The target is a helix-turn-helix domain-containing protein.

Target sequence: MDAPEPSLTRHAALEPLLSVTELADYLGVPVQTVYDWRVHGKGPRAYRFGRRIKFAVSDVAAWLEARRDPPPSPPPGPVVPRRG

Starting nanobody, numbered sequentially along the chain: EVQLLESGGGEVQPGGSLRLSCAASGFTSDIRMYSWYRQAPGKQREWVSTINRRGRTYYAESVKGRFTISRDNAKNTLYLQMSSLRAEDTAVYYCAAITIIADSSLSHIDKVYFYWGQGTLVTVKP

In silico complex, binder last:
């Protein structure tokens, strides 16, 4: 009889997580930049495990999209202001 | 600027496969990563997969083991090979090119740009 894989495990707890150095590699930025984000309350959502800080790639992707600069052309369709 | 054009979407049965393509043109030298996103009806756009400049690949947990991202640098084309498709994979799929400008002497990101394609619809029949 195996322990159930199921009901107590959150799917977020099963995601592979990136270390600070792995996040820097993912983004192509210096490691110090990631640490500076932590100091200034910036950057993607982080998880703390004792002294270690980890990041879910899905949170990093959402964070990047949320902080993008204005695009040179708008996305098509439903982004047109309705209440202009 | 970068232009992206997706193709390869369509209807498939559950368990089927599709290969999406995203042709990139324009200046691509500043791109740090390419990603696929998807947006199902009535939902927010969600991240699916990324390939970074060094060729490392990353996947959302919901698609890991079923989807494979790749890039052909000679053709400036990004691919998403999808297999074992399920009804929950039904969405408009977008490719994105992301530039990140970081001033390492100031230790912060200056600018982030996303360039998006028009999207390609994938429908997995019930």
């Amino acid at each position: 009889m195996d322990a159930p894989e199921p009901s107590l495990t959150r799917h977020a707890a099963l995601e592979p997580l990136l270390s600070v150095t792995e996040l820097a590699d993912y983004l192509g930025v210096p490691v110090q930049t990631v640490y500076d984000w932590r100091v200034h309350g910036k950057g993607p959502r982080a998880y703390r495990f004792g002294r270690r800080i980890k990041f879910a790639v899905s949170d990093v992707a959402a964070w990047l999209e949320a902080r993008r600069d204005p695009p040179p052309s708008p996305p098509p369709g439903p982004v047109v202001p309705r209440r202009g | 600027e970068v232009q992206l054009l997706e193709s390869g979407g369509g209807e498939v049965q559950p368990g089927g496969s599709l290969r999406l393509s995203c042709a990139a043109s324009g200046f691509t030298s500043d791109i740090r990563m390419y990603s696929w996103y998807r947006q199902a009806p009535g939902k927010q756009r969600e991240w699916v997969s990324t390939i970074n400049r060094r060729g490392r690949t990353y996947y959302a947990e919901s698609v890991k083991g079923r989807f494979t991202i790749s890039r052909d640098n000679a053709k400036n084309t990004l691919y998403l090979q999808m297999s074992s498709l399920r009804a929950e994979d039904t969405a408009v799929y977008y490719c994105a090119a992301i530039t990140i400008i970081a001033d390492s002497s100031l230790s912060h990101i200056d600018k982030v740009y996303f360039y998006w394609g028009q999207g390609t619809l994938v429908t997995v029949k019930p």

All the structures and binding outcomes here are computed predictions, not measurements.

## Variant 1: R54Q

R54Q, in CDR2, is predicted to diminish binding relative to the starting design. The binder's R54 forms a salt bridge with D25, on a target helix. The variant cannot be placed reliably, so its contacts are unknown, but a shorter, neutral glutamine presumably gives up a useful charge pair. The start remains the running best.

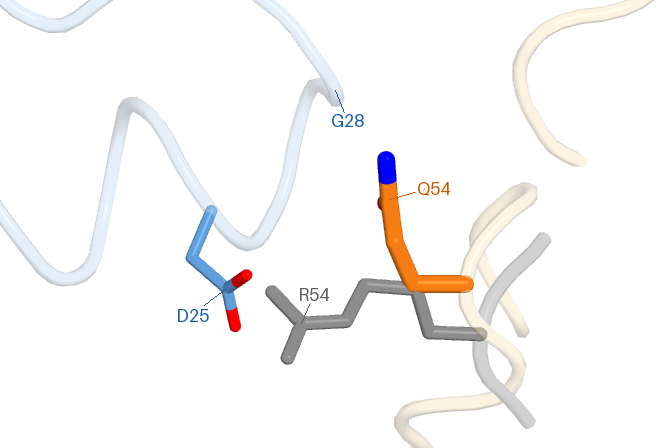
R54Q near target D25 and G28, with the old side chain in gray, the new one in orange and target residues in blue. Only one of the repeated predictions is pictured each time, with dashes for its possible hydrogen bonds; the text counts only contacts that most of the models share.

## Variant 2: M33L

In CDR1, M33L is predicted to boost binding, and it is carried forward. Methionine lies against target Y26 and L27, whereas leucine keeps only Y26, and the binder's I109 also loses target R67. The contacts therefore don't explain the gain. Possibly leucine, being less flexible, pays a smaller price for settling against the ring.

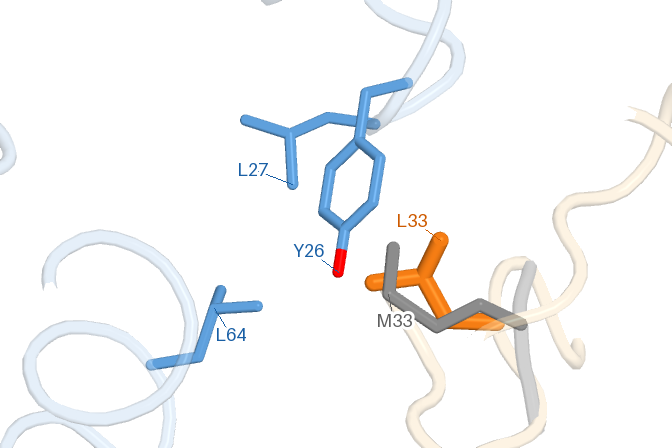
M33L beside target Y26, L27 and L64.

## Variant 3: K111H

Predicted binding is about the same with K111H, in CDR3. Lysine only grazes target D69, while histidine rests against it and makes a hydrogen bond, and the binder's I109 regains target R67. Giving up a positive charge near an aspartate may offset those additions. The running best keeps K111.

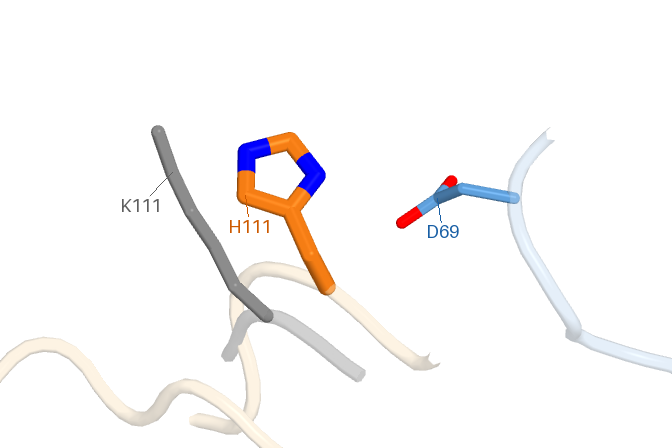
K111H next to target D69.

## Variant 4: N52M

The CDR2 mutation N52M is predicted to diminish binding sharply. Asparagine hydrogen-bonds to the backbone of target D25 and sits against Y26. With methionine, no dependable arrangement of the complex emerges. Its side chain cannot donate a hydrogen bond, which suggests that hydrophobic contact alone is not enough here. N52 stays.

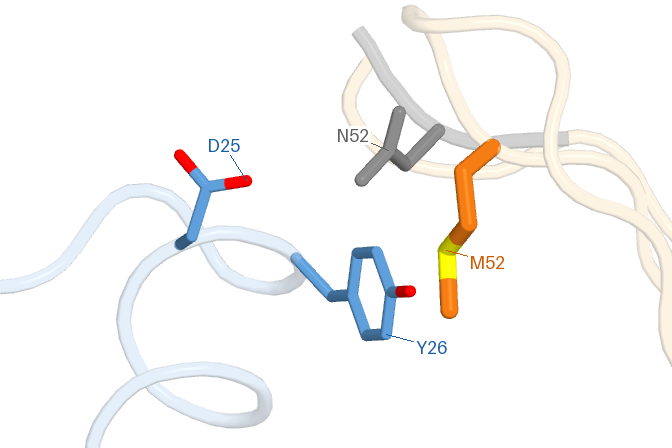
N52M with target D25 and Y26.

## Variant 5: I109L

Added to the M33L design, I109L leaves predicted binding essentially unchanged. In this model the CDR3 isoleucine only brushes target W37, so there is probably little to lose when leucine finds no lasting contact. Elsewhere, binder L33 picks up target L27 while binder Y58 lets go of target L18. The mutation is not kept.

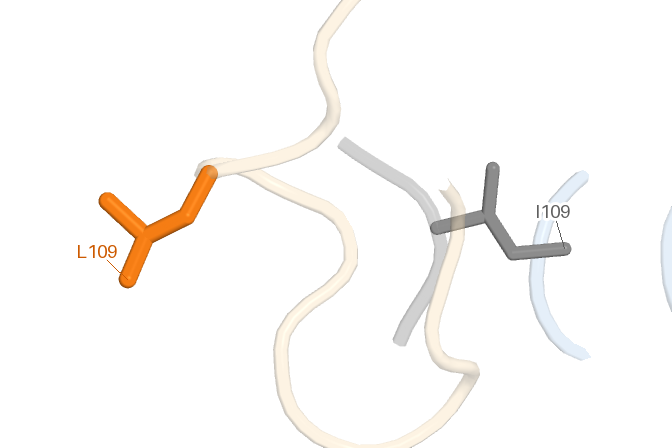
I109L, with the old binder laid onto the new pose and no target residue close enough to draw.

## Variant 6: T50Y

T50Y, in CDR2, is expected to diminish binding greatly and is dropped. The small threonine tucks against target Y26 and hydrogen-bonds to it. The variant's position on the target is uncertain, but tyrosine carries its hydroxyl much farther out, on a bulky ring, so crowding is a plausible cause.

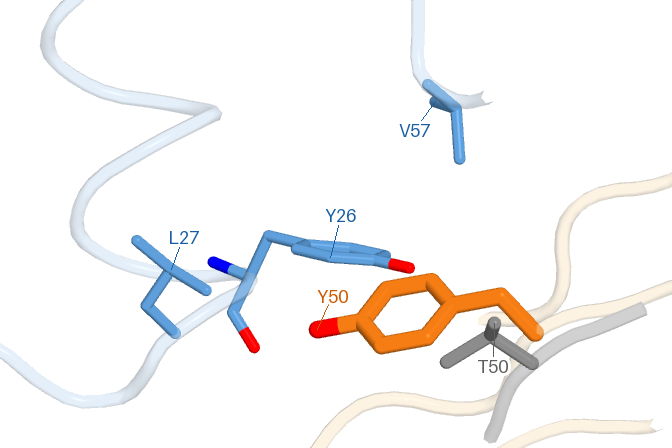
T50Y laid onto the earlier design's pose, with target Y26, L27 and V57.

## Variant 7: R56L

Modelled binding diminishes with R56L. Like R54, this CDR2 arginine forms a salt bridge with target D25. Leucine hardly reaches the aspartate, and the binder's framework W47 also loses target A61. Together with R54Q, this suggests that D25 is best met with positive charge. The running best still carries M33L alone.

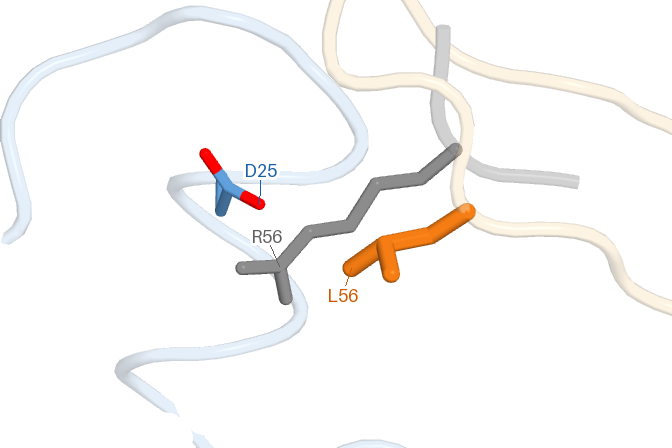
R56L near target D25.

## Variant 8: A102L

A102L, in CDR3, is predicted to boost binding. Alanine makes no consistent contact with the target, but leucine reaches V29, in the target loop just past Y26 and L27. The longer side chain probably helps by covering more of this hydrophobic surface. The running best becomes M33L+A102L.

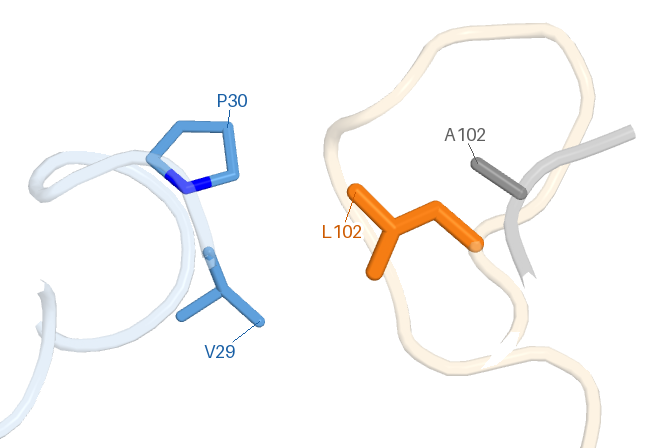
A102L alongside target V29 and P30.

## Variant 9: I100F

With I100F, also in CDR3, predicted binding holds roughly level. Isoleucine touches both target L27 and L64, and phenylalanine keeps only L27. The backbone of binder S107 gains a hydrogen bond to target W37, but binder K111 loses its contact with target D69, V112 loses a hydrogen bond to that aspartate, and Y113 leaves target P70. The loop seems to accommodate the ring without net benefit, and I100 stays.

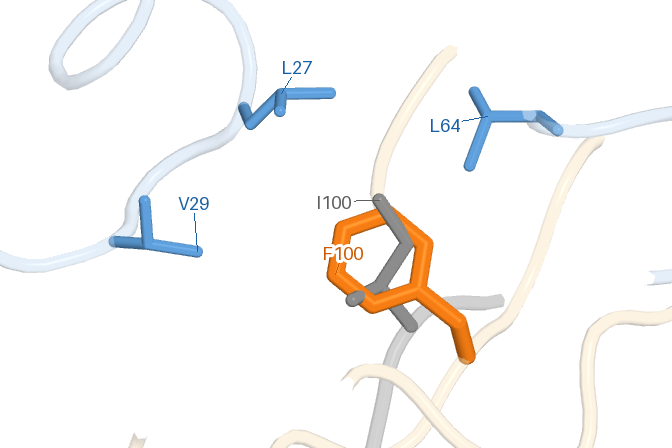
I100F among target L27, V29 and L64.

## Variant 10: I109L with L102 present

On the M33L+A102L design, I109L is predicted to diminish binding and is set aside. Here isoleucine nestles against target W37, W63 and R67, and leucine holds the tryptophans but not the arginine. Binder S107 gains target D36, while the binder's framework E61 loses target L14. Position 109 is more engaged than in variant 5, which may be why its shape now matters.

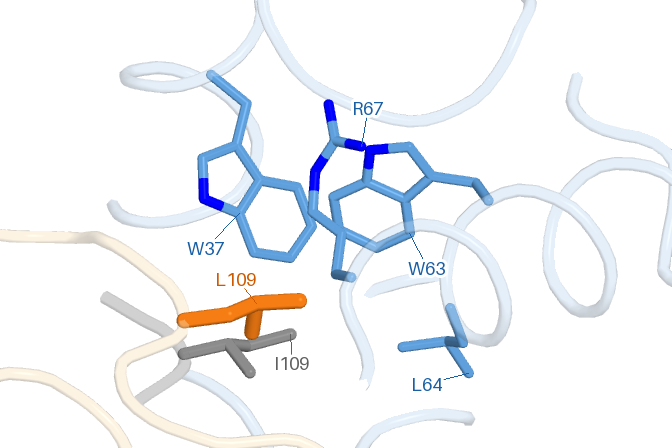
I109L with target W37, W63, L64 and R67.

## Variant 11: F114Y

F114Y makes no appreciable difference to computed binding. Either ring at this CDR3 position lies across target L64, E65 and R68, and the tyrosine adds a hydrogen bond to the backbone of target A61. That bond may only repay the cost of taking a hydroxyl out of water. F114 is retained.

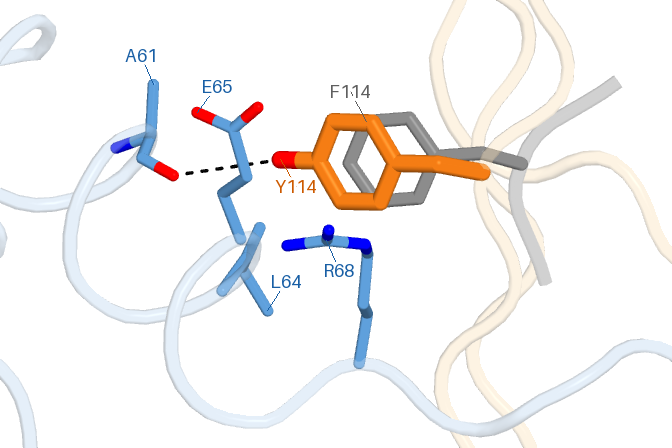
F114Y against target A61, L64, E65 and R68.

## Variant 12: L33D

Back in CDR1, L33D is predicted to diminish binding severely and is rejected. Leucine rests on target Y26, whereas the aspartate variant yields no trustworthy pose. A carboxylate is costly to strip of water, and it is probably a poor match for this aromatic and aliphatic patch.

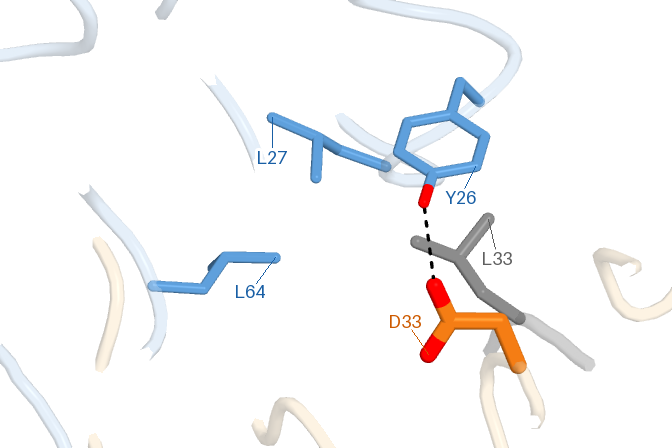
L33D near target Y26, L27 and L64.

## Variant 13: V112R

Predicted binding is greatly diminished by V112R, in CDR3. Valine fits against target L64, R67 and R68 while its backbone hydrogen-bonds to D69, including a main-chain pairing. The arginine variant's contacts cannot be assigned. A long cation beside the target's arginines could be both crowded and repelled, disrupting that pairing too. V112 stays.

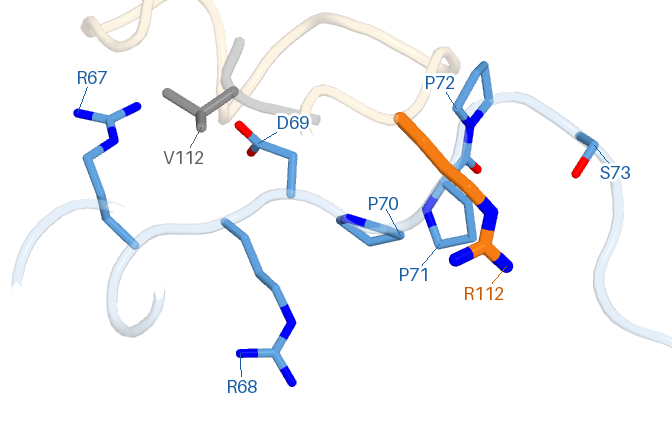
V112R laid onto the earlier design's pose, with target residues R67 through S73.

## Variant 14: L33R

L33R is expected to diminish binding steeply, so the running best is unchanged. Leucine's contact with target Y26 again gives way to an ill-defined complex. Since both charges fare badly, while methionine is tolerated and leucine preferred, the likely requirement is a medium-sized nonpolar side chain.

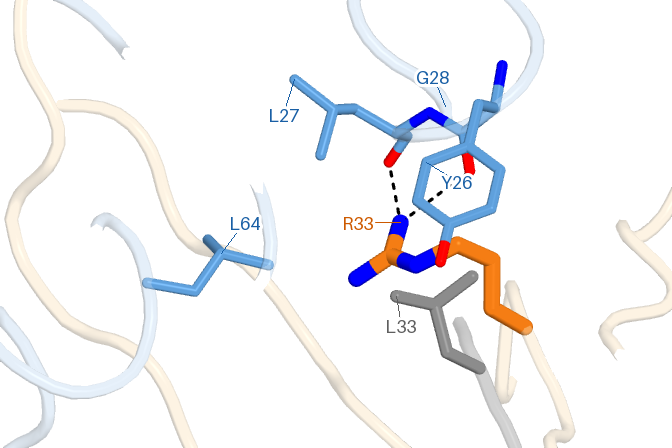
L33R near target Y26, L27, G28 and L64.

## Variant 15: N52H

N52H is predicted to boost binding strongly, and it joins M33L+A102L in the running best. Asparagine hydrogen-bonds to the backbone of target D25, whereas histidine bonds to the backbone of Y26 and also lies against that residue. Unlike methionine, it offers a flat ring that can donate a hydrogen bond, which may explain their opposite outcomes.

The neighbours adjust as well. Binder R32 moves its hydrogen bond from the backbone of target G28 to that of D25 and gains packing against L27. Binder T50 releases target Y26, and framework R45 comes near the like-charged target R68, costs that are apparently outweighed.

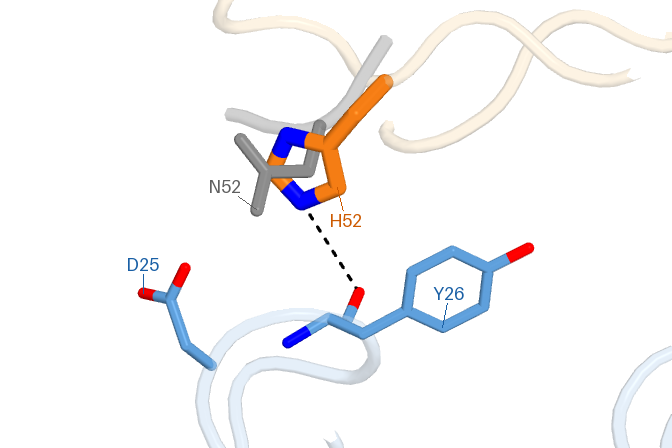
N52H with target D25 and Y26.

## Variant 16: Y113T

The CDR3 mutation Y113T is predicted to diminish binding and is not kept. Tyrosine stretches along target D69, P70, P71 and P72, while threonine merely skims D69. The pose shifts, with binder K111 gaining a salt bridge to D69 and binder V112 losing a hydrogen bond to it. Aromatic rings pack well against prolines, so losing that surface is the probable cause.

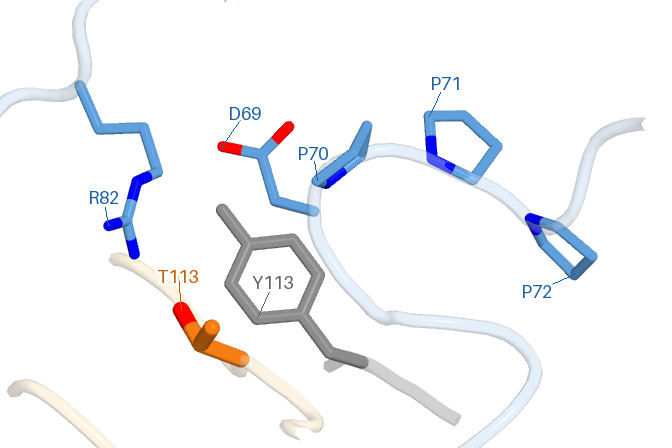
Y113T beside target D69, P70, P71, P72 and R82.

## Variant 17: I109L with H52 and L102 present

On M33L+N52H+A102L, I109L diminishes predicted binding by a large margin, and isoleucine stays. Both side chains touch target W37 and W63, but leucine trades V29 for R67, to which its backbone also hydrogen-bonds. Binder S107 loses its backbone hydrogen bond to target T33, while binder T50 and L102 regain target Y26 and V29, respectively. These mixed changes don't explain so large a drop.

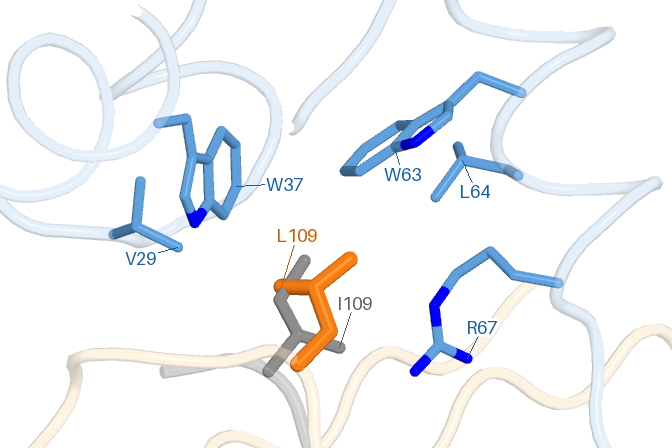
I109L with target V29, W37, W63, L64 and R67.

## The overall best and what the target wants

The best design is M33L+N52H+A102L, which has a confidently modelled interface and is predicted to bind far better than the start.

Final sequence: EVQLLESGGGEVQPGGSLRLSCAASGFTSDIRLYSWYRQAPGKQREWVSTIHRRGRTYYAESVKGRFTISRDNAKNTLYLQMSSLRAEDTAVYYCAAITIILDSSLSHIDKVYFYWGQGTLVTVKP

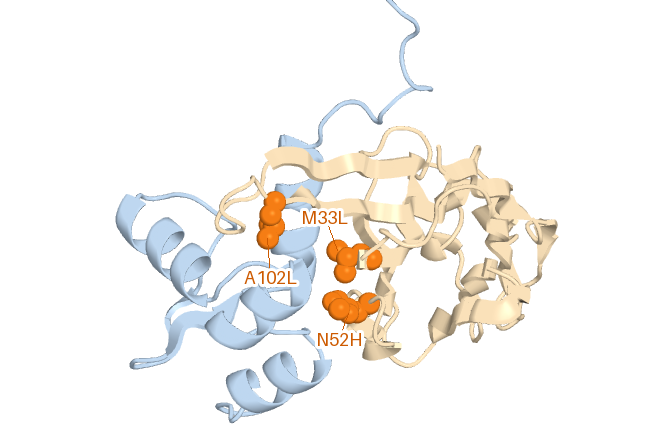
The whole final complex, with the target in pale blue, the binder in pale orange and the side chains that differ from the start as orange spheres.

Around target Y26, L27 and V29, the predictions favor hydrophobic cover from the binder: leucine at 33, with neither charge tolerated, and leucine over alanine at 102, although its V29 contact is not steady in the final model. Position 52 does best with histidine, which combines packing with a hydrogen bond to the target backbone. Near target D25, arginine is preferred at binder 54 and 56, though only R54 shows the salt bridge in the final complex.

Along target W37, W63, L64 and the proline-rich stretch after D69, the predictions favor closely fitted CDR3 side chains: isoleucine at 109, a compact valine at 112 with its backbone paired to D69, and aromatic rings at 113 and 114. Binder R32, R45, W47 and Y58 also contribute contacts, but no variant tests them.

The changes to avoid are charge at 33, tyrosine at 50, methionine at 52, arginine at 112, loss of the ring at 113, and leucine at 109 once that position is well packed. An added hydrogen bond, as at 111 or 114, is not by itself enough to boost predicted binding.